Interviewer: The target is a bacterial non-canonical purine NTP pyrophosphatase of the RdgB/HAM1 family: MKKLLVATKNQGKLKEISYFLSDLPVKILSLSDIGIDYEFEEKGKTYKENSQSKAIFYAKKSGIAAIADDGGIEITALRGAPGIKSRRWVGEDSTDEKILDHMRKIAVKLPVNKRKAFFRTVISFALPTGKAWSSLGEVEGIIARKPHYKLLKGYPYRSFFYLPKIKKYYHESDLTEGEQKLYNHRYKAIQKLIPIIKREMKIEN

The starting nanobody, numbered sequentially like the target, is: QLQLVESGGGLVQAGGSMRLSCAASRNIVDNLMGWHRQAPGKQRELVAKILDGRIKYADSVKGRFTISRDNTKNTVYLQMNSLKVEDTAVYYCAALELGRGHRYWGQGTQVTVSS

Designer: Every structure and outcome here is a computed prediction, untested by experiment.

Interviewer: What does Arg54Phe do in the binder's CDR2?

Designer: Arg54 lies against target Tyr19 and forms salt bridges with Glu16 and Glu172, though near the target's like-charged Arg158. The edit is predicted to impair binding. No reliable pose emerges, so the lost charge pairing is only a possible cause.

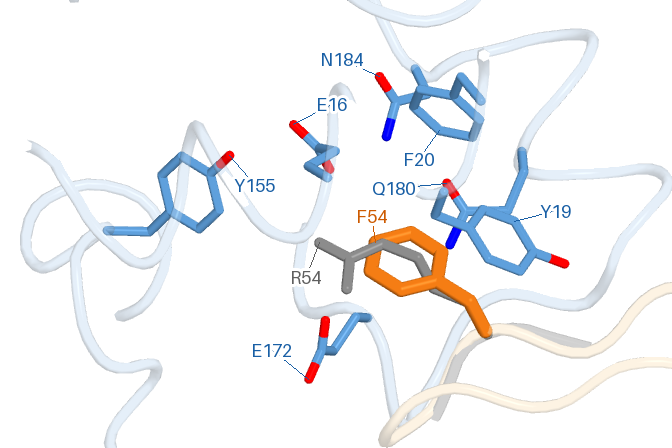
Arg54Phe near target Glu16, Tyr19 and Glu172, with the old side chain gray, the new one orange and target residues blue. The close-ups each come from a single predicted structure, whose polar contacts are dashed; the text goes by what most predictions agree on, which may be fewer bonds.

Interviewer: And Gly53Arg, next door?

Designer: Gly53 grazes target Glu172, Ser173 and Leu175. This design is predicted to bind worse than the start. Its placement is uncertain, but a long side chain may not fit there.

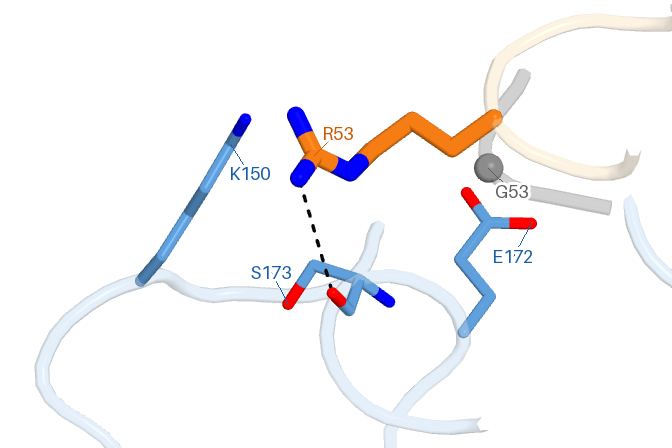
Gly53Arg beside target Lys150, Glu172 and Ser173.

Interviewer: What about Ile55Pro?

Designer: Ile55 has only marginal contact with target Tyr19 and Glu177. The calculation disfavors the edit and gives no dependable pose. Proline may distort the backbone leading to binder Lys56 and Tyr57, which hydrogen-bond to those same residues.

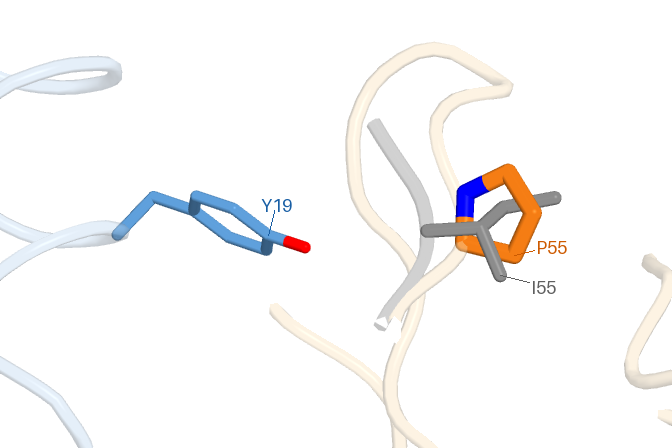
Ile55Pro near target Tyr19, with the variant laid onto the earlier design's pose.

Interviewer: How does Leu32Ile fare in CDR1?

Designer: Leu32 rests against target Tyr19. The edit is predicted to improve binding, making this the running best. Isoleucine touches the same ring, so the contacts don't explain the gain, though its shape may fit more snugly.

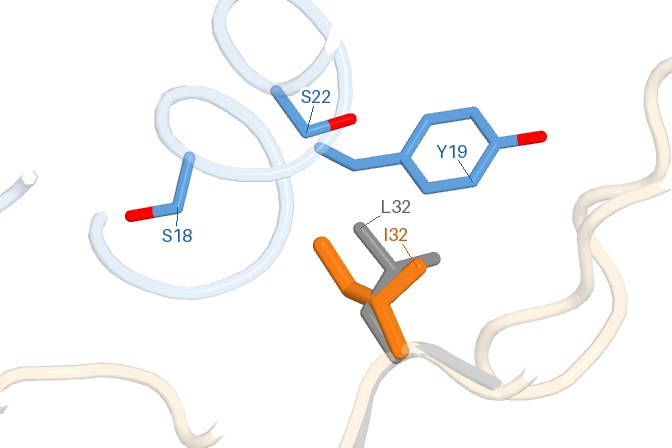
Leu32Ile beside target Ser18, Tyr19 and Ser22.

Interviewer: With Ile32 in place, what does Lys49His do?

Designer: Lys49, in CDR2, lies along target Tyr19, hydrogen-bonds to its backbone and to Ser22, and forms a salt bridge with Asp23. The design is predicted to bind far more weakly, with no settled pose. Histidine is shorter and mostly uncharged, so it probably cannot maintain that network.

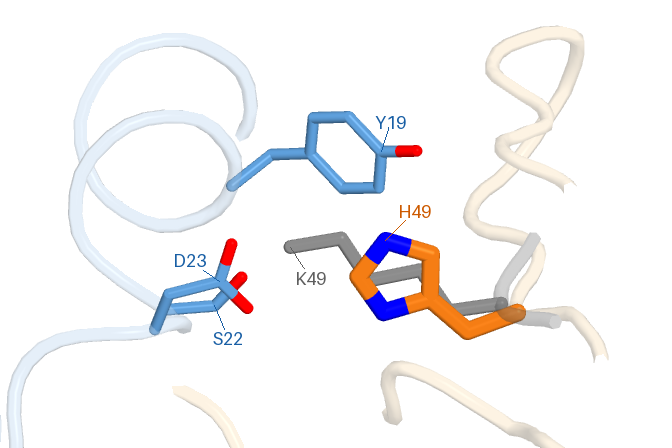
Lys49His with target Tyr19, Ser22 and Asp23.

Interviewer: And Leu51Val?

Designer: Leu51 nestles against target Lys15 and Tyr19. The edit is predicted to be strongly deleterious. The new contacts are uncertain, but valine may be too short to span those residues.

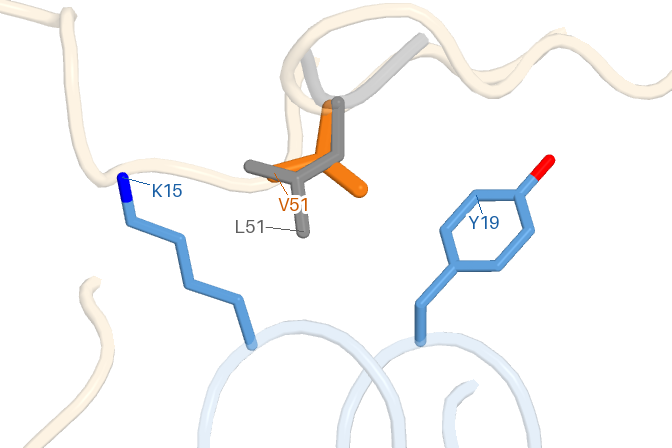
Leu51Val with target Lys15 and Tyr19.

Interviewer: What happens with Arg54Phe/Arg100Lys?

Designer: Here Arg54 touches target Tyr19 and Glu172 and pairs with Glu16, while Arg100 in CDR3 has a backbone hydrogen bond with target Asp33. The pair is predicted to bind better and joins Ile32 in the running best.

Phe54 contacts target Glu16, Tyr19 and Glu172, and also Phe20 and Gln180. Lys100 keeps the hydrogen bond and settles against Asp33, while binder Lys49 loses its bond to the Tyr19 backbone. Broader packing and relief from repulsion by target Arg158 may help. But Arg54Phe alone is disfavored in the starting design, so any benefit may depend on Ile32 or Lys100, and neither edit earns separate credit.

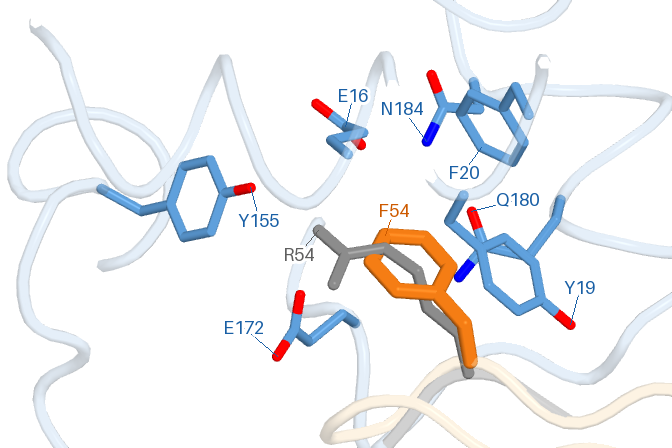
Arg54Phe among target Glu16, Tyr19, Phe20, Glu172 and Gln180.

Interviewer: On that background, what about Gly53Lys?

Designer: Gly53 still skims target Glu172, Ser173 and Leu175. Lysine is predicted to impair binding greatly, despite making contact with Ser173. Since arginine is also disfavored, this turn probably needs glycine's small size or backbone freedom.

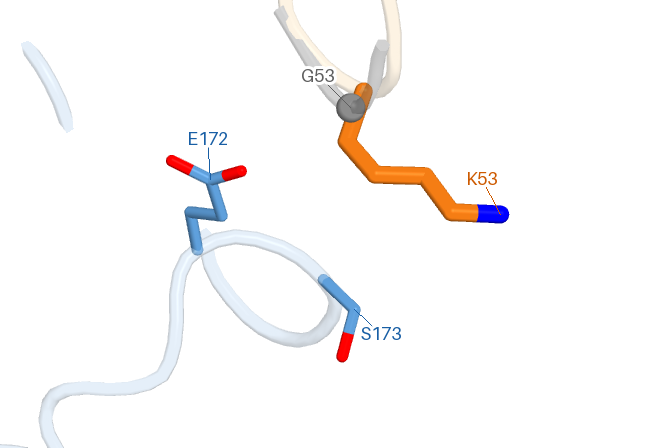
Gly53Lys beside target Glu172 and Ser173.

Interviewer: How about Asp30Ser/Asp52Arg?

Designer: Both binder aspartates form salt bridges with target Lys15, and Asp52 sits near the target's like-charged Glu172. The design is predicted to bind more weakly. Arg52 pairs with Glu172 but brings positive charge near Lys15, which the new serine hardly reaches. CDR3 also loses its hydrogen bonds to target Ser30 and Asp33. Leaving Lys15 without its partners plausibly outweighs the new bridge.

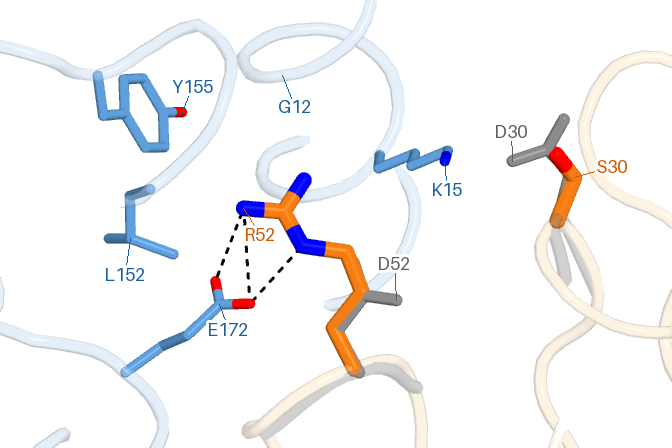
Asp30Ser/Asp52Arg near target Lys15, Tyr155 and Glu172.

Interviewer: And Asp52Arg by itself?

Designer: This replaces the aspartate between target Lys15 and Glu172 while retaining binder Asp30. It is predicted to be deleterious too. Arg52 again pairs with Glu172, but binder Gly99 and Gly101 lose their backbone bonds to target Ser30 and Ile28. Trading Lys15 for Glu172 may shift the binder enough to loosen CDR3.

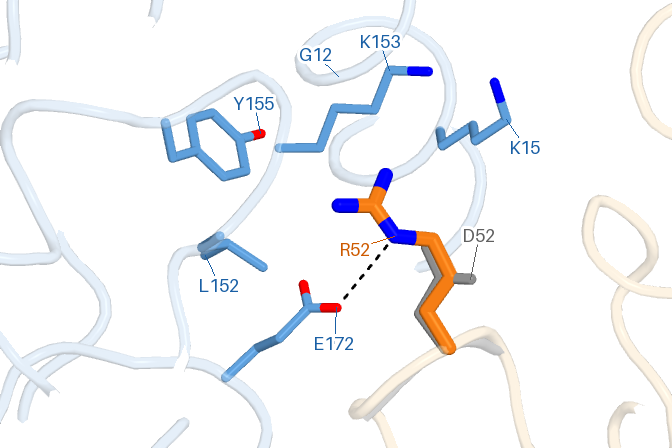
Asp52Arg near target Lys15, Lys153 and Glu172.

Interviewer: What does Lys100Asp do?

Designer: Lys100 leans on target Asp33 and has a backbone hydrogen bond with it. The edit is strongly disfavored by the calculation. Asp100 only brushes target Lys27 and Asp33, and the flanking binder glycines lose their backbone bonds to the target. Repulsion from Asp33 probably pushes the loop away.

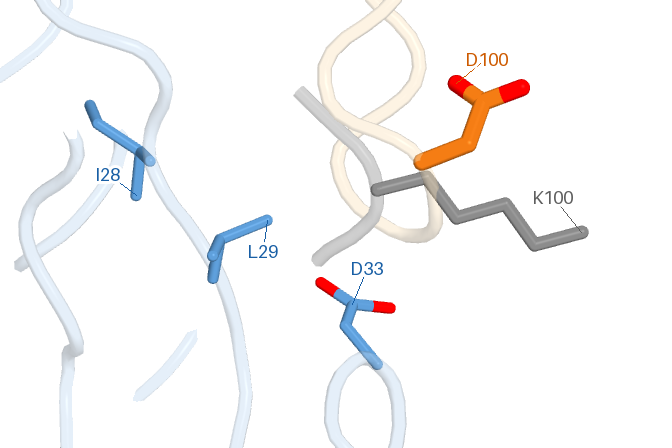
Lys100Asp with target Ile28, Leu29 and Asp33.

Interviewer: What about Ile32Asp/Arg103Met?

Designer: Ile32 sits against target Tyr19, while Arg103 in CDR3 now scarcely meets target Ser22. This design is predicted to bind far worse and has no trustworthy pose. Burying a charge against the ring could be costly, though the two edits cannot be separated.

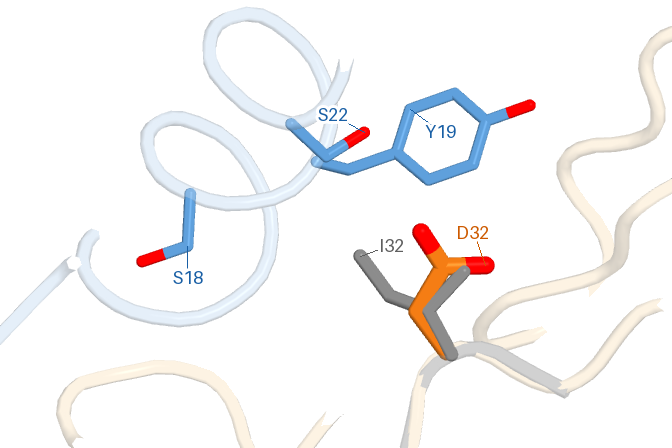
Ile32Asp near target Ser18, Tyr19 and Ser22, with the variant laid onto the earlier design's pose.

Interviewer: And Leu98Val in CDR3?

Designer: Leu98 lies against target Lys15. The design is predicted to bind much more tightly and becomes the running best. Val98 contacts target Leu14 as well as Lys15. Binder Gly99 gains a further hydrogen bond to target Ser30, while Lys100 loses its bond to Asp33. The compact side chain may let the loop sit closer to the target helix.

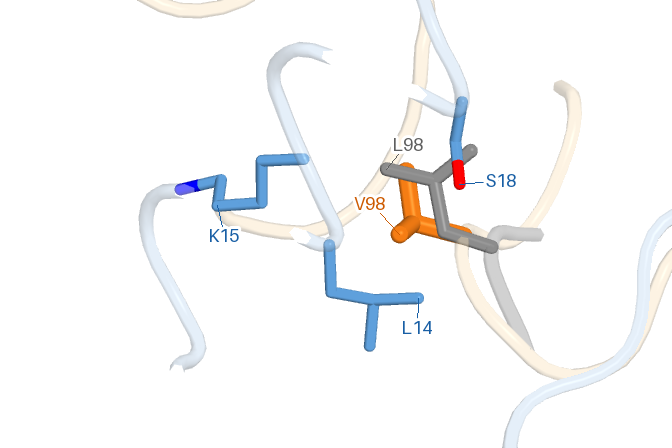
Leu98Val beside target Leu14, Lys15 and Ser18.

Interviewer: With Val98 kept, what does Ile32Val/Phe54Arg do?

Designer: Both old residues touch target Tyr19, and Phe54 also meets Glu16, Phe20, Glu172 and Gln180. The pair is predicted to impair binding severely. Arg54 restores salt bridges with Glu16 and Glu172, but gives up Phe20 and Gln180 and sits near target Arg158. Val32 touches target Tyr19 and Ser22, and other contacts appear elsewhere, so added contacts are no guarantee. Losing the aromatic packing may matter, but so may the smaller residue at binder position 32.

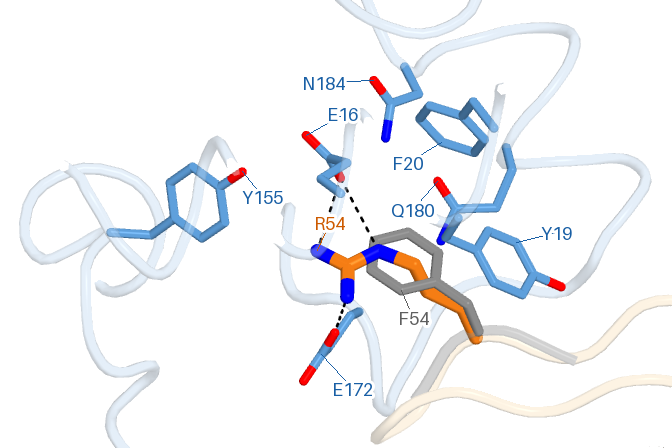
Phe54Arg among target Glu16, Tyr19, Phe20, Glu172 and Gln180.

Interviewer: How does Asp30Gln/Ile32Glu fare?

Designer: Asp30 pairs with target Lys15, and Ile32 rests on target Tyr19. The calculation heavily disfavors the design and cannot place it reliably. Removing a salt bridge or putting charge into a nonpolar contact could each be responsible.

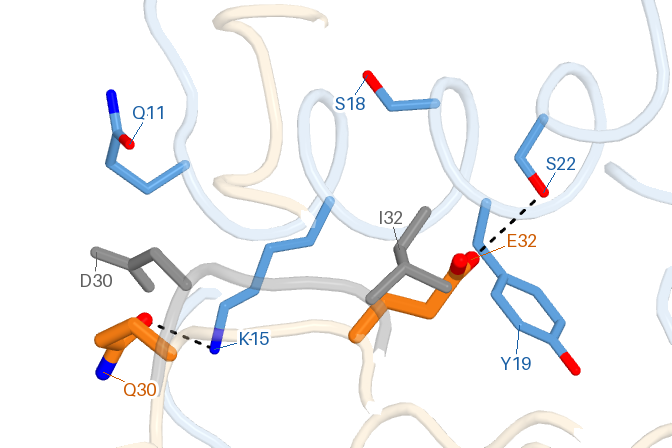
Asp30Gln/Ile32Glu near target Gln11, Lys15, Tyr19 and Ser22.

Interviewer: Which design is best overall?

Designer: Leu32Ile/Arg54Phe/Leu98Val/Arg100Lys is predicted to bind far better than the start, with a confidently modelled interface: QLQLVESGGGLVQAGGSMRLSCAASRNIVDNIMGWHRQAPGKQRELVAKILDGFIKYADSVKGRFTISRDNTKNTVYLQMNSLKVEDTAVYYCAALEVGKGHRYWGQGTQVTVSS

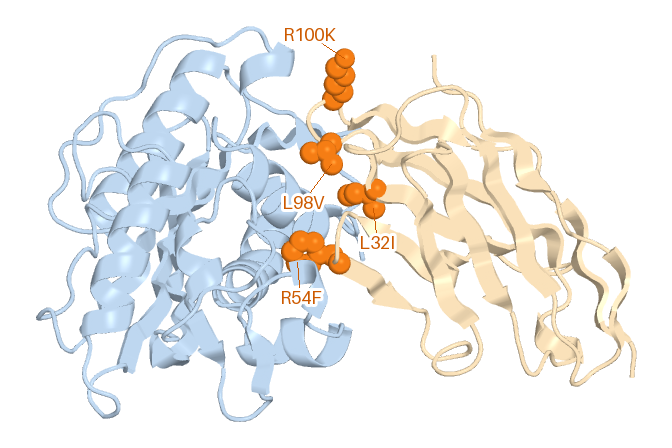
The final complex, with the target pale blue, the binder pale orange and side chains that differ from the start as orange spheres.

Interviewer: What does this target want from a binder?

Designer: The predictions favor closely fitted nonpolar side chains along the target helix bearing Lys15 and Tyr19: isoleucine at binder position 32, leucine at 51 and valine at 98. Shape matters, since the same leucine-to-valine edit is strongly favored at 98 and strongly disfavored at 51. Phenylalanine at 54 extends that surface, but is favored only in designs that also carry Ile32 and Lys100.

Around this core, they favor complementary charges: binder Asp30 and Asp52 for target Lys15, binder Lys49 and Lys56 for target Asp23, and a positive residue at 100 beside target Asp33. Binder Gly99 and Gly101 hold CDR3 to target Ser30 and Ile28 through backbone hydrogen bonds.

They disfavor long basic side chains at binder position 53, proline at 55, histidine at 49 and charge reversal at 52 or 100. Acidic residues at 32 also look unfavorable, though that evidence comes only from paired edits.